Scientist: The target is a DUF2750 domain-containing protein from Cytophagales: MKAKKGSLNPSTVQEIPLALSKENVKWLLKDIINGQSKYTHFDFAEWCYRQMAPIIQQDIELEDIGIESDVWEVICDVDAQWELFLVNTLPHQELIRADFSQVRLPLDWFSSWYKKLEK
The starting design is a 64-residue minibinder: SEPLLISYYQQYKVGVITAEEAIDLLEEQGVEFDGEYDPNDPVYNDLLIKKGLARYIAEMQAAQ

In silico complex, binder last:
Amino acid sequence: MKAKKGSLNPSTVQEIPLALSKENVKWLLKDIINGQSKYTHFDFAEWCYRQMAPIIQQDIELEDIGIESDVWEVICDVDAQWELFLVNTLPHQELIRADFSQVRLPLDWFSSWYKKLEK
Amino acid sequence: SEPLLISYYQQYKVGVITAEEAIDLLEEQGVEFDGEYDPNDPVYNDLLIKKGLARYIAEMQAAQ
């Protein structure tokens, strides 16, 4: 679920002011793994979505923007697995809430994503 | 494969394909859903897709 502009509950999604790159994805993952991130898992999943959505919507070629296929697969998987985790973990009534800032994914998922980028 | 399943899901999520198209594509890949597409209930369809996909991915990972 995405925070909506104008909702009765203010958005708790913090903007991550980083461009999409392998280095930035690895850095964000490592900070989460090490427990040093100032961003929530929700912040990171939303960042992945915001990077991913226009590329798909505009049919942008990854090579035209210098994005390797492993980076692409990771950010798409993060966003998808976040949504699937919510639907499998939360009761339906809680899924209509806009604020998932306290929801945490298993940390070994972040380790798996990081390892995919170490190639 | 899991990357292909995720690709179809993301195309659905961003609005490039419809829920009906996503269900059809995911079924072609072997995903089984506990129900059928309902053209009058988009919230139902969204949950149908997410729950079916999540179950299938969990089953794939458990078989490794």
How does it sit?

Colleague: Every structure and outcome here is computed, and none is measured. The binder's first helix sets Ile6 and Tyr9 against target Ala80, while its Gln10 hydrogen bonds to target Asp79 and the Cys76 backbone. Binder Lys13 forms salt bridges with target Asp79 and Glu83, and binder Val14 and Val16 meet target Ile56. From the third helix, Lys50 also pairs with target Glu83 and, with its neighbours, covers target Leu84 and Val87.

Scientist: So if I change the binder's isoleucine 6 to leucine, does predicted binding go down?

Colleague: No, it holds steady, and the starting design remains the reference, our best so far. Leucine keeps target Ala80 but loses target Cys76, a contact that appears dispensable for this position.

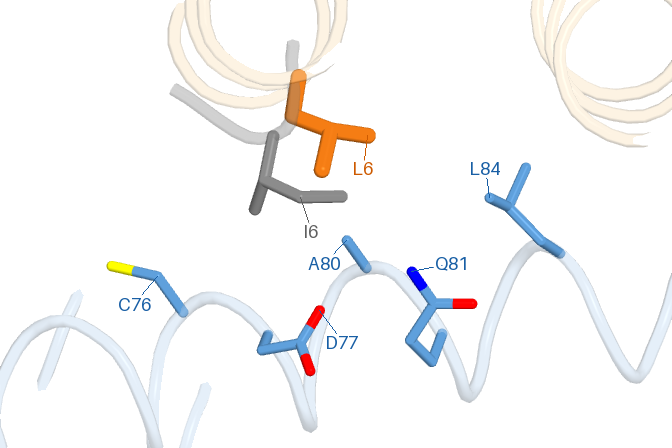
Isoleucine 6 to leucine, with the old side chain gray, the new one orange, and target residues including Cys76 and Ala80 blue. Here and below, any dashes link polar atoms that lie close in one sampled model; only those that persist from model to model count as bonds in the text.

Scientist: Can glutamine 10 to arginine, with alanine 54 to glycine, be regarded as beneficial?

Colleague: No, the pair is predicted to be detrimental. The variant cannot be placed reliably, so its contacts are unknown. Arginine may crowd the site by target Cys76, while glycine removes the methyl group that met target Leu84 and may loosen the helix.

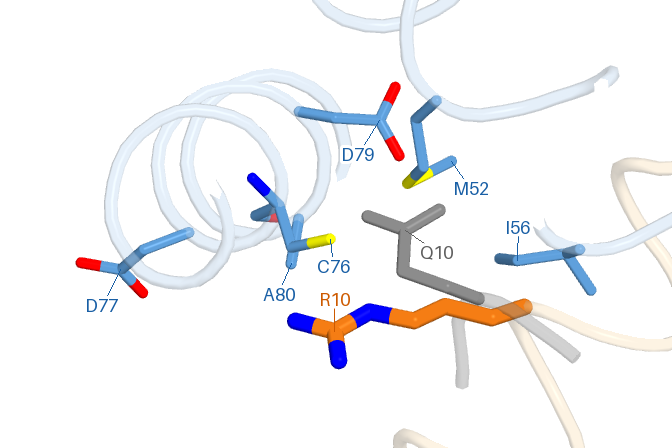
Glutamine 10 to arginine, with target Met52, Cys76 and Asp79.

Scientist: With valine 14 to glutamate and lysine 51 to asparagine, does the variant bind more tightly than the reference?

Colleague: No; predicted binding is far weaker, again with no trustworthy placement. Valine lay against target Ala53, Ile56 and Gln57, where burying a charge could be costly. Asparagine might also fall short of target Val87, which lysine reached.

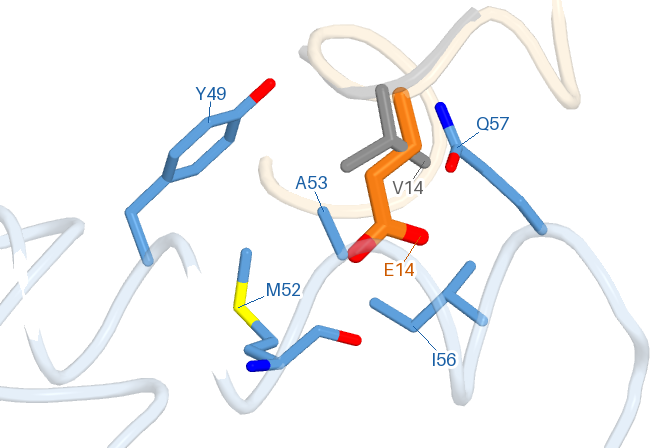
Valine 14 to glutamate, overlaid on the earlier design's pose, with target Ala53, Ile56 and Gln57.

Scientist: If I introduce glutamine 10 to asparagine, does binding go down?

Colleague: No, it is predicted to go up, and this becomes the reference. Asparagine still touches target Met52 and bonds to the Cys76 backbone, but loses the hydrogen bond to target Asp79. A shorter amide may be easier to hold in place, though the contacts alone don't explain the gain.

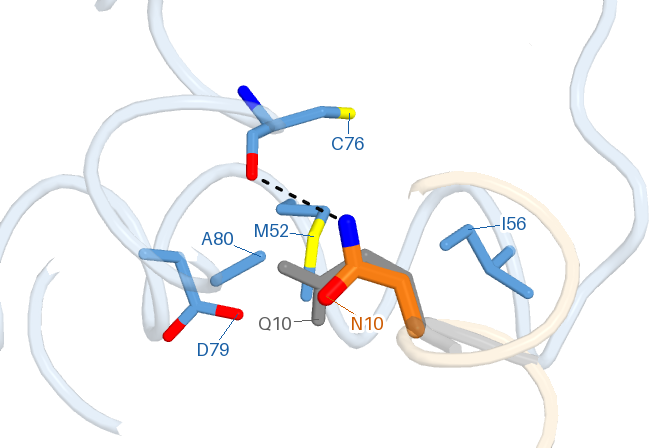
Glutamine 10 to asparagine, with target Met52, Cys76 and Asp79.

Scientist: Is valine 14 to leucine beneficial for engaging the target?

Colleague: No, it is detrimental in the prediction. Leucine reaches target Tyr49, but its backbone no longer bonds to target Gln57, and binder Asn10 loses its bond to target Cys76. Binder Tyr9 and Lys13 also lose some packing, suggesting that the extra bulk nudges the helix out of place.

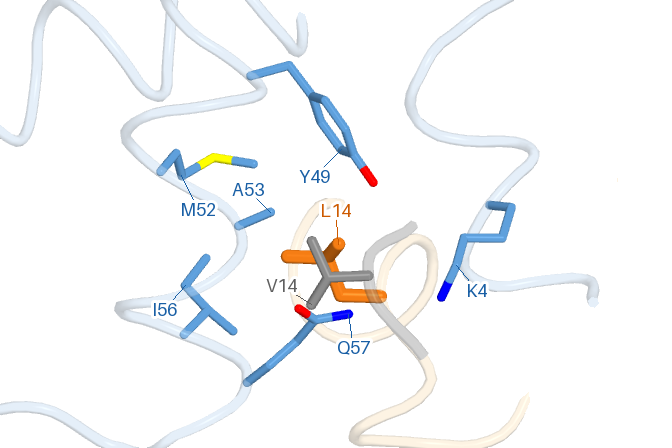
Valine 14 to leucine, with target Tyr49, Ala53, Ile56 and Gln57.

Scientist: Does the leucine 53 to alanine variant bind more tightly than the reference?

Colleague: No; modelled binding is weaker. Alanine still meets target Leu84, but probably buries less of that hydrophobic side chain. Binder Glu2 also loses its hydrogen bond to target Gln81, and binder Tyr9 its contact with target Glu83.

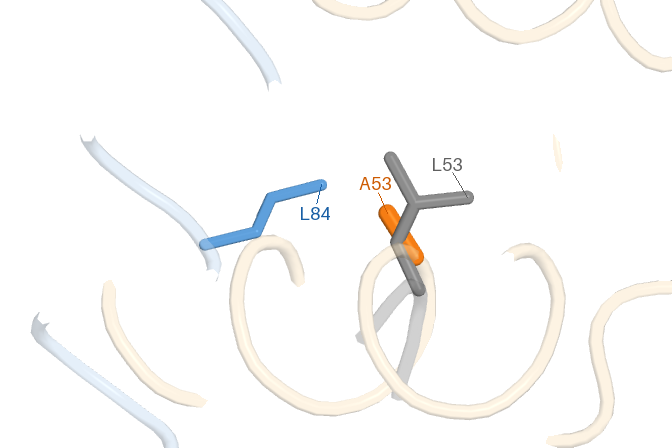
Leucine 53 to alanine, with target Leu84.

Scientist: So if I change lysine 13 to arginine, does binding drop?

Colleague: No, predicted binding rises greatly, and this step gives the new reference. Arginine keeps the contact with target Tyr49 and the salt bridges to Asp79 and Glu83; its broad guanidinium group may span those acids better. Nearby, binder Asn10 gains packing against target Cys76 and a hydrogen bond to Asp79, while binder Val16 reaches target Gln57.

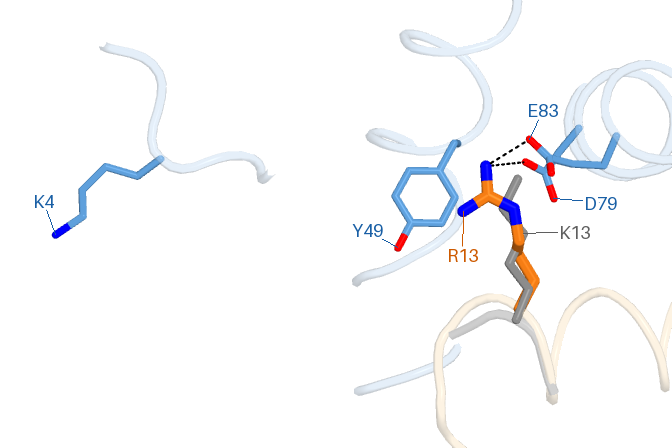
Lysine 13 to arginine, with target Tyr49, Asp79 and Glu83.

Scientist: Can asparagine 10 to leucine, with valine 14 to serine, be considered beneficial?

Colleague: No, the computed effect is detrimental. Leucine stays against target Met52 and Cys76 but cannot make asparagine's hydrogen bonds. Serine keeps the backbone bond to target Gln57, yet loses packing there and at target Tyr49. Either substitution could be responsible.

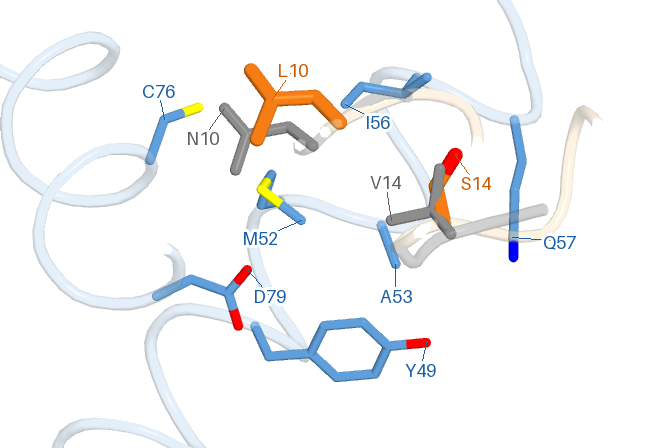
Asparagine 10 to leucine and valine 14 to serine, with target Tyr49, Met52, Gln57 and Cys76.

Scientist: Does glycine 52 to alanine give tighter binding than the reference?

Colleague: No, predicted binding is essentially unchanged, so glycine stays. Neither residue makes a consistent contact with the target from this spot in the third helix.

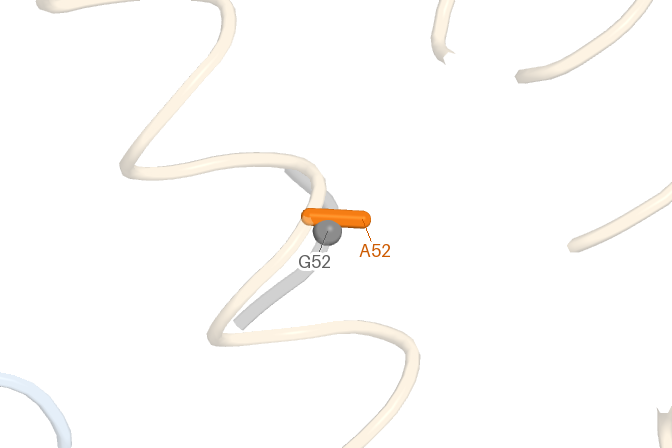
Glycine 52 to alanine, with no target residue near enough to draw.

Scientist: If I introduce glutamate 2 to glutamine and arginine 13 to lysine, does binding go down?

Colleague: Yes, it is predicted to drop. Glutamine replaces a likely repulsion from target Asp77 with a hydrogen bond, which looks helpful. But with lysine back, binder Asn10 and Val16 lose the contacts they gained alongside arginine. Given arginine's earlier effect alone, the reversal is the likelier cause.

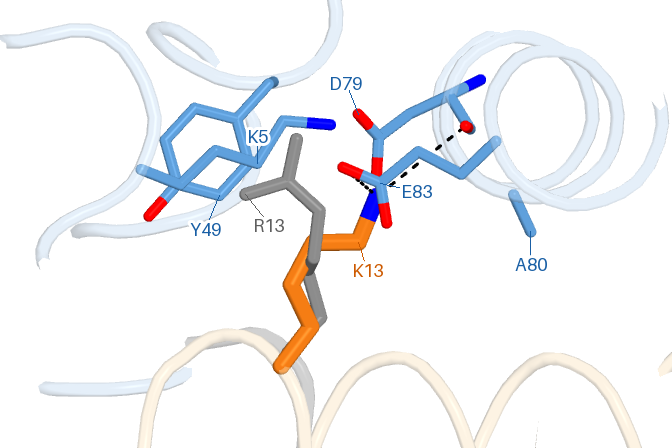
Arginine 13 to lysine, with target Tyr49, Asp79 and Glu83.

Scientist: Can lysine 50 to arginine be regarded as beneficial?

Colleague: No, it is inconsequential in the prediction and is not kept. Arginine preserves the salt bridge to target Glu83 and the contact with Val87. It adds a bond to the target's Glu83 backbone but leaves Leu84, perhaps an even trade.

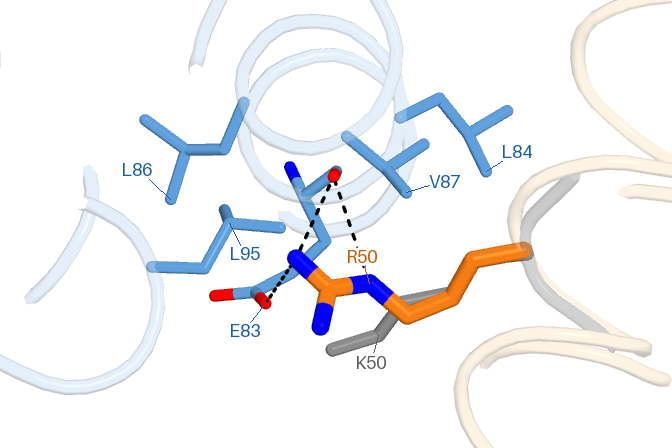
Lysine 50 to arginine, with target Glu83, Leu84 and Val87.

Scientist: With tyrosine 9 to lysine and lysine 51 to methionine, is binding tighter than the reference's?

Colleague: No; it is predicted to be far weaker. The new lysine forms salt bridges with target Asp79 and Glu83, and methionine adds target His92 to its Val87 contact. However, the ring against target Ala80 is gone, and binder Asn10 loses its hold on target Cys76. Extra charge pairs may not replace that fit, though this step cannot separate the substitutions.

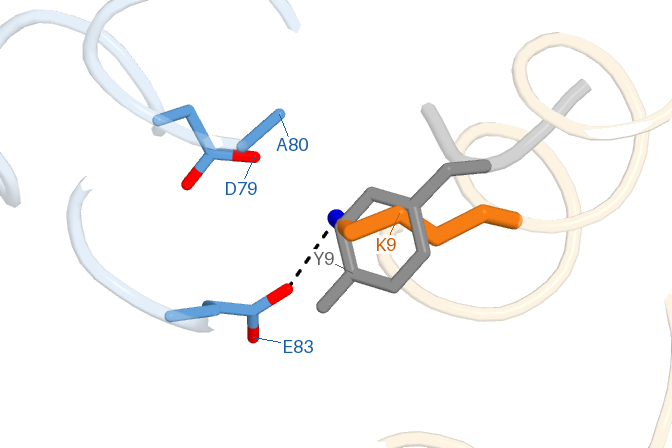
Tyrosine 9 to lysine, with target Asp79, Ala80 and Glu83.

Scientist: If I combine arginine 13 to lysine with valine 16 to isoleucine, does binding fall?

Colleague: Yes, modelled binding falls sharply. Lysine keeps the salt bridges, but binder Asn10 again loses its packing against target Cys76 and its bond to Asp79. In the binder's loop, isoleucine touches target Gln57 but not Ile56, which may add to the cost of losing arginine.

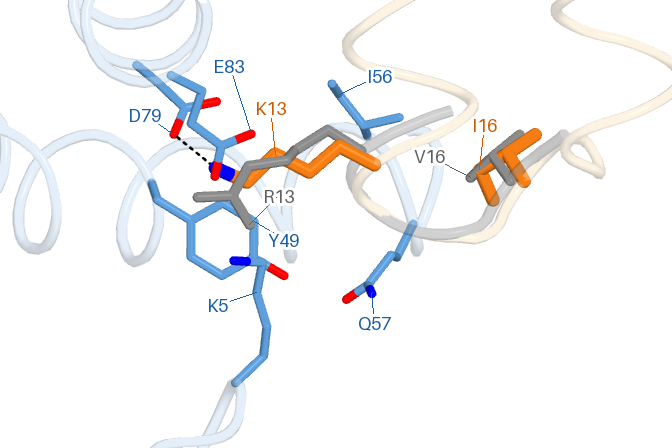
Arginine 13 to lysine and valine 16 to isoleucine, with target Ile56, Gln57, Asp79 and Glu83.

Scientist: Is tyrosine 9 to phenylalanine, with glutamine 11 to arginine, beneficial?

Colleague: Yes, it is predicted to be, and both enter the reference. Phenylalanine keeps target Ala80 and Glu83 and adds Leu84, so a ring without the hydroxyl may suit this partly hydrophobic surface. Position 11 only grazes target Ile56 before and after, but added positive charge could help near an acidic target. Neither can take sole credit.

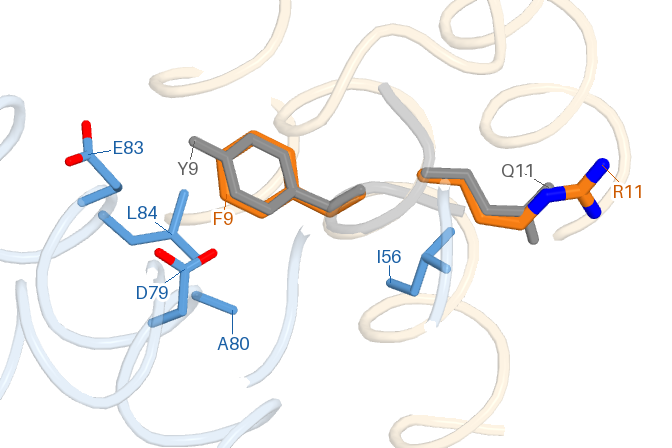
Tyrosine 9 to phenylalanine and glutamine 11 to arginine, with target Ile56, Ala80, Glu83 and Leu84.

Scientist: Does the lysine 51 to arginine variant bind more tightly than this reference?

Colleague: No, computed binding is essentially unchanged, and lysine stays. Both long side chains rest against target Val87, and arginine finds no new partner.

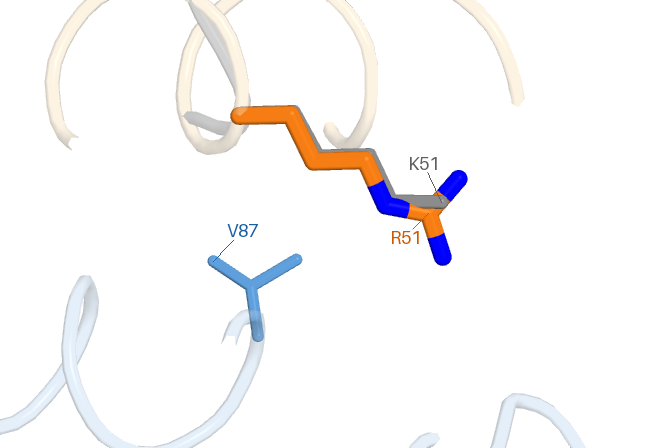
Lysine 51 to arginine, with target Val87.

Scientist: So if I change asparagine 10 to histidine, does binding go down?

Colleague: No, it is expected to hold steady, and asparagine stays. Histidine makes the same hydrogen bonds to target Asp79 and the Cys76 backbone, with similar packing, which probably explains the tolerance. Elsewhere, binder Phe9 loses target Leu84, while the backbone of binder Arg13 gains a bond to target Tyr49.

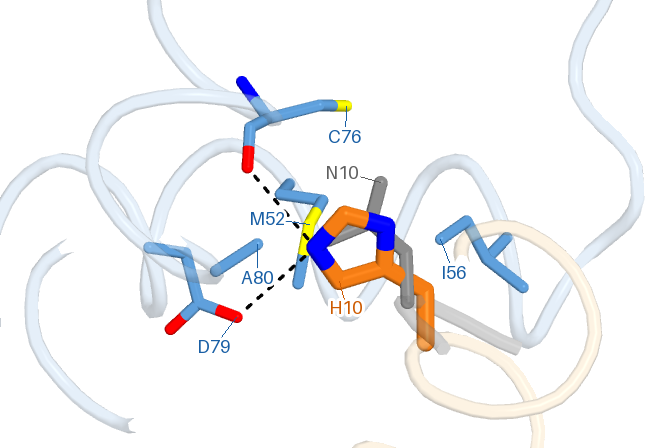
Asparagine 10 to histidine, with target Met52, Cys76 and Asp79.

Scientist: Can asparagine 10 to isoleucine, with leucine 47 to serine, be regarded as beneficial?

Colleague: No, the predicted effect is detrimental. Isoleucine touches target Met52, Ile56, Asp79 and Ala80 but gives up the hydrogen bonds. Binder position 47 only brushes target Val87 either way, so the lost bonds are the likelier cause, although serine could also unsettle the third helix.

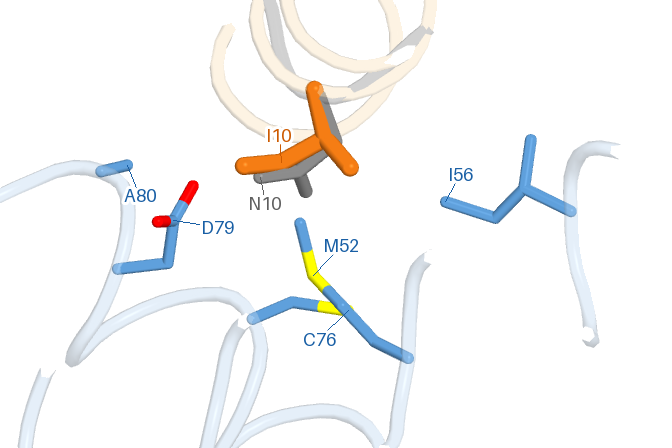
Asparagine 10 to isoleucine, with target Met52, Ile56, Cys76 and Asp79.

Scientist: Which design is best overall?

Colleague: The one carrying tyrosine 9 to phenylalanine, glutamine 10 to asparagine, glutamine 11 to arginine and lysine 13 to arginine. It is predicted to bind far better than the start, with a confidently modelled interface: SEPLLISYFNRYRVGVITAEEAIDLLEEQGVEFDGEYDPNDPVYNDLLIKKGLARYIAEMQAAQ

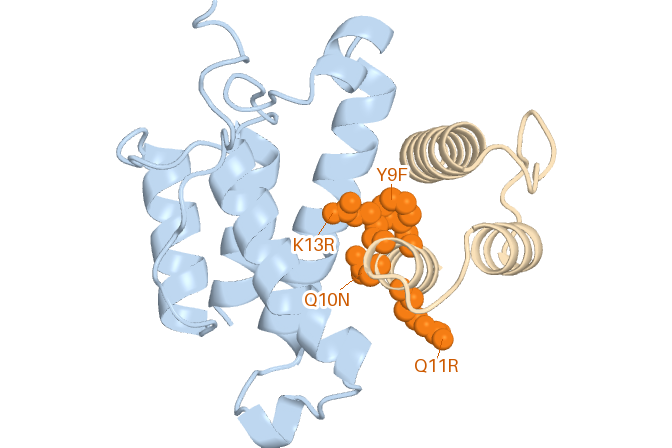
The final complex, with the target pale blue, the binder pale orange and side chains that differ from the start as orange spheres.

Scientist: What does this target want from a binder?

Colleague: The predictions favor arginine at binder position 13, bridging target Asp79 and Glu83, and a compact polar residue at position 10, asparagine or histidine, bonding to target Asp79 and the Cys76 backbone. Around these they favor well-fitted hydrophobic groups: binder Val14 and Val16 by target Ile56, binder Leu53 on target Leu84, and binder Phe9, seen only together with Arg11, over target Ala80. Binder positions 50 and 51 accept lysine or arginine, and position 6 isoleucine or leucine.

They argue against leucine at binder position 14, alanine at 53 and a return to lysine at 13. With less certainty, since the substitutions come in pairs, they also disfavor arginine or aliphatic residues at 10, polar or charged residues at 14, and trading the ring at 9 for lysine.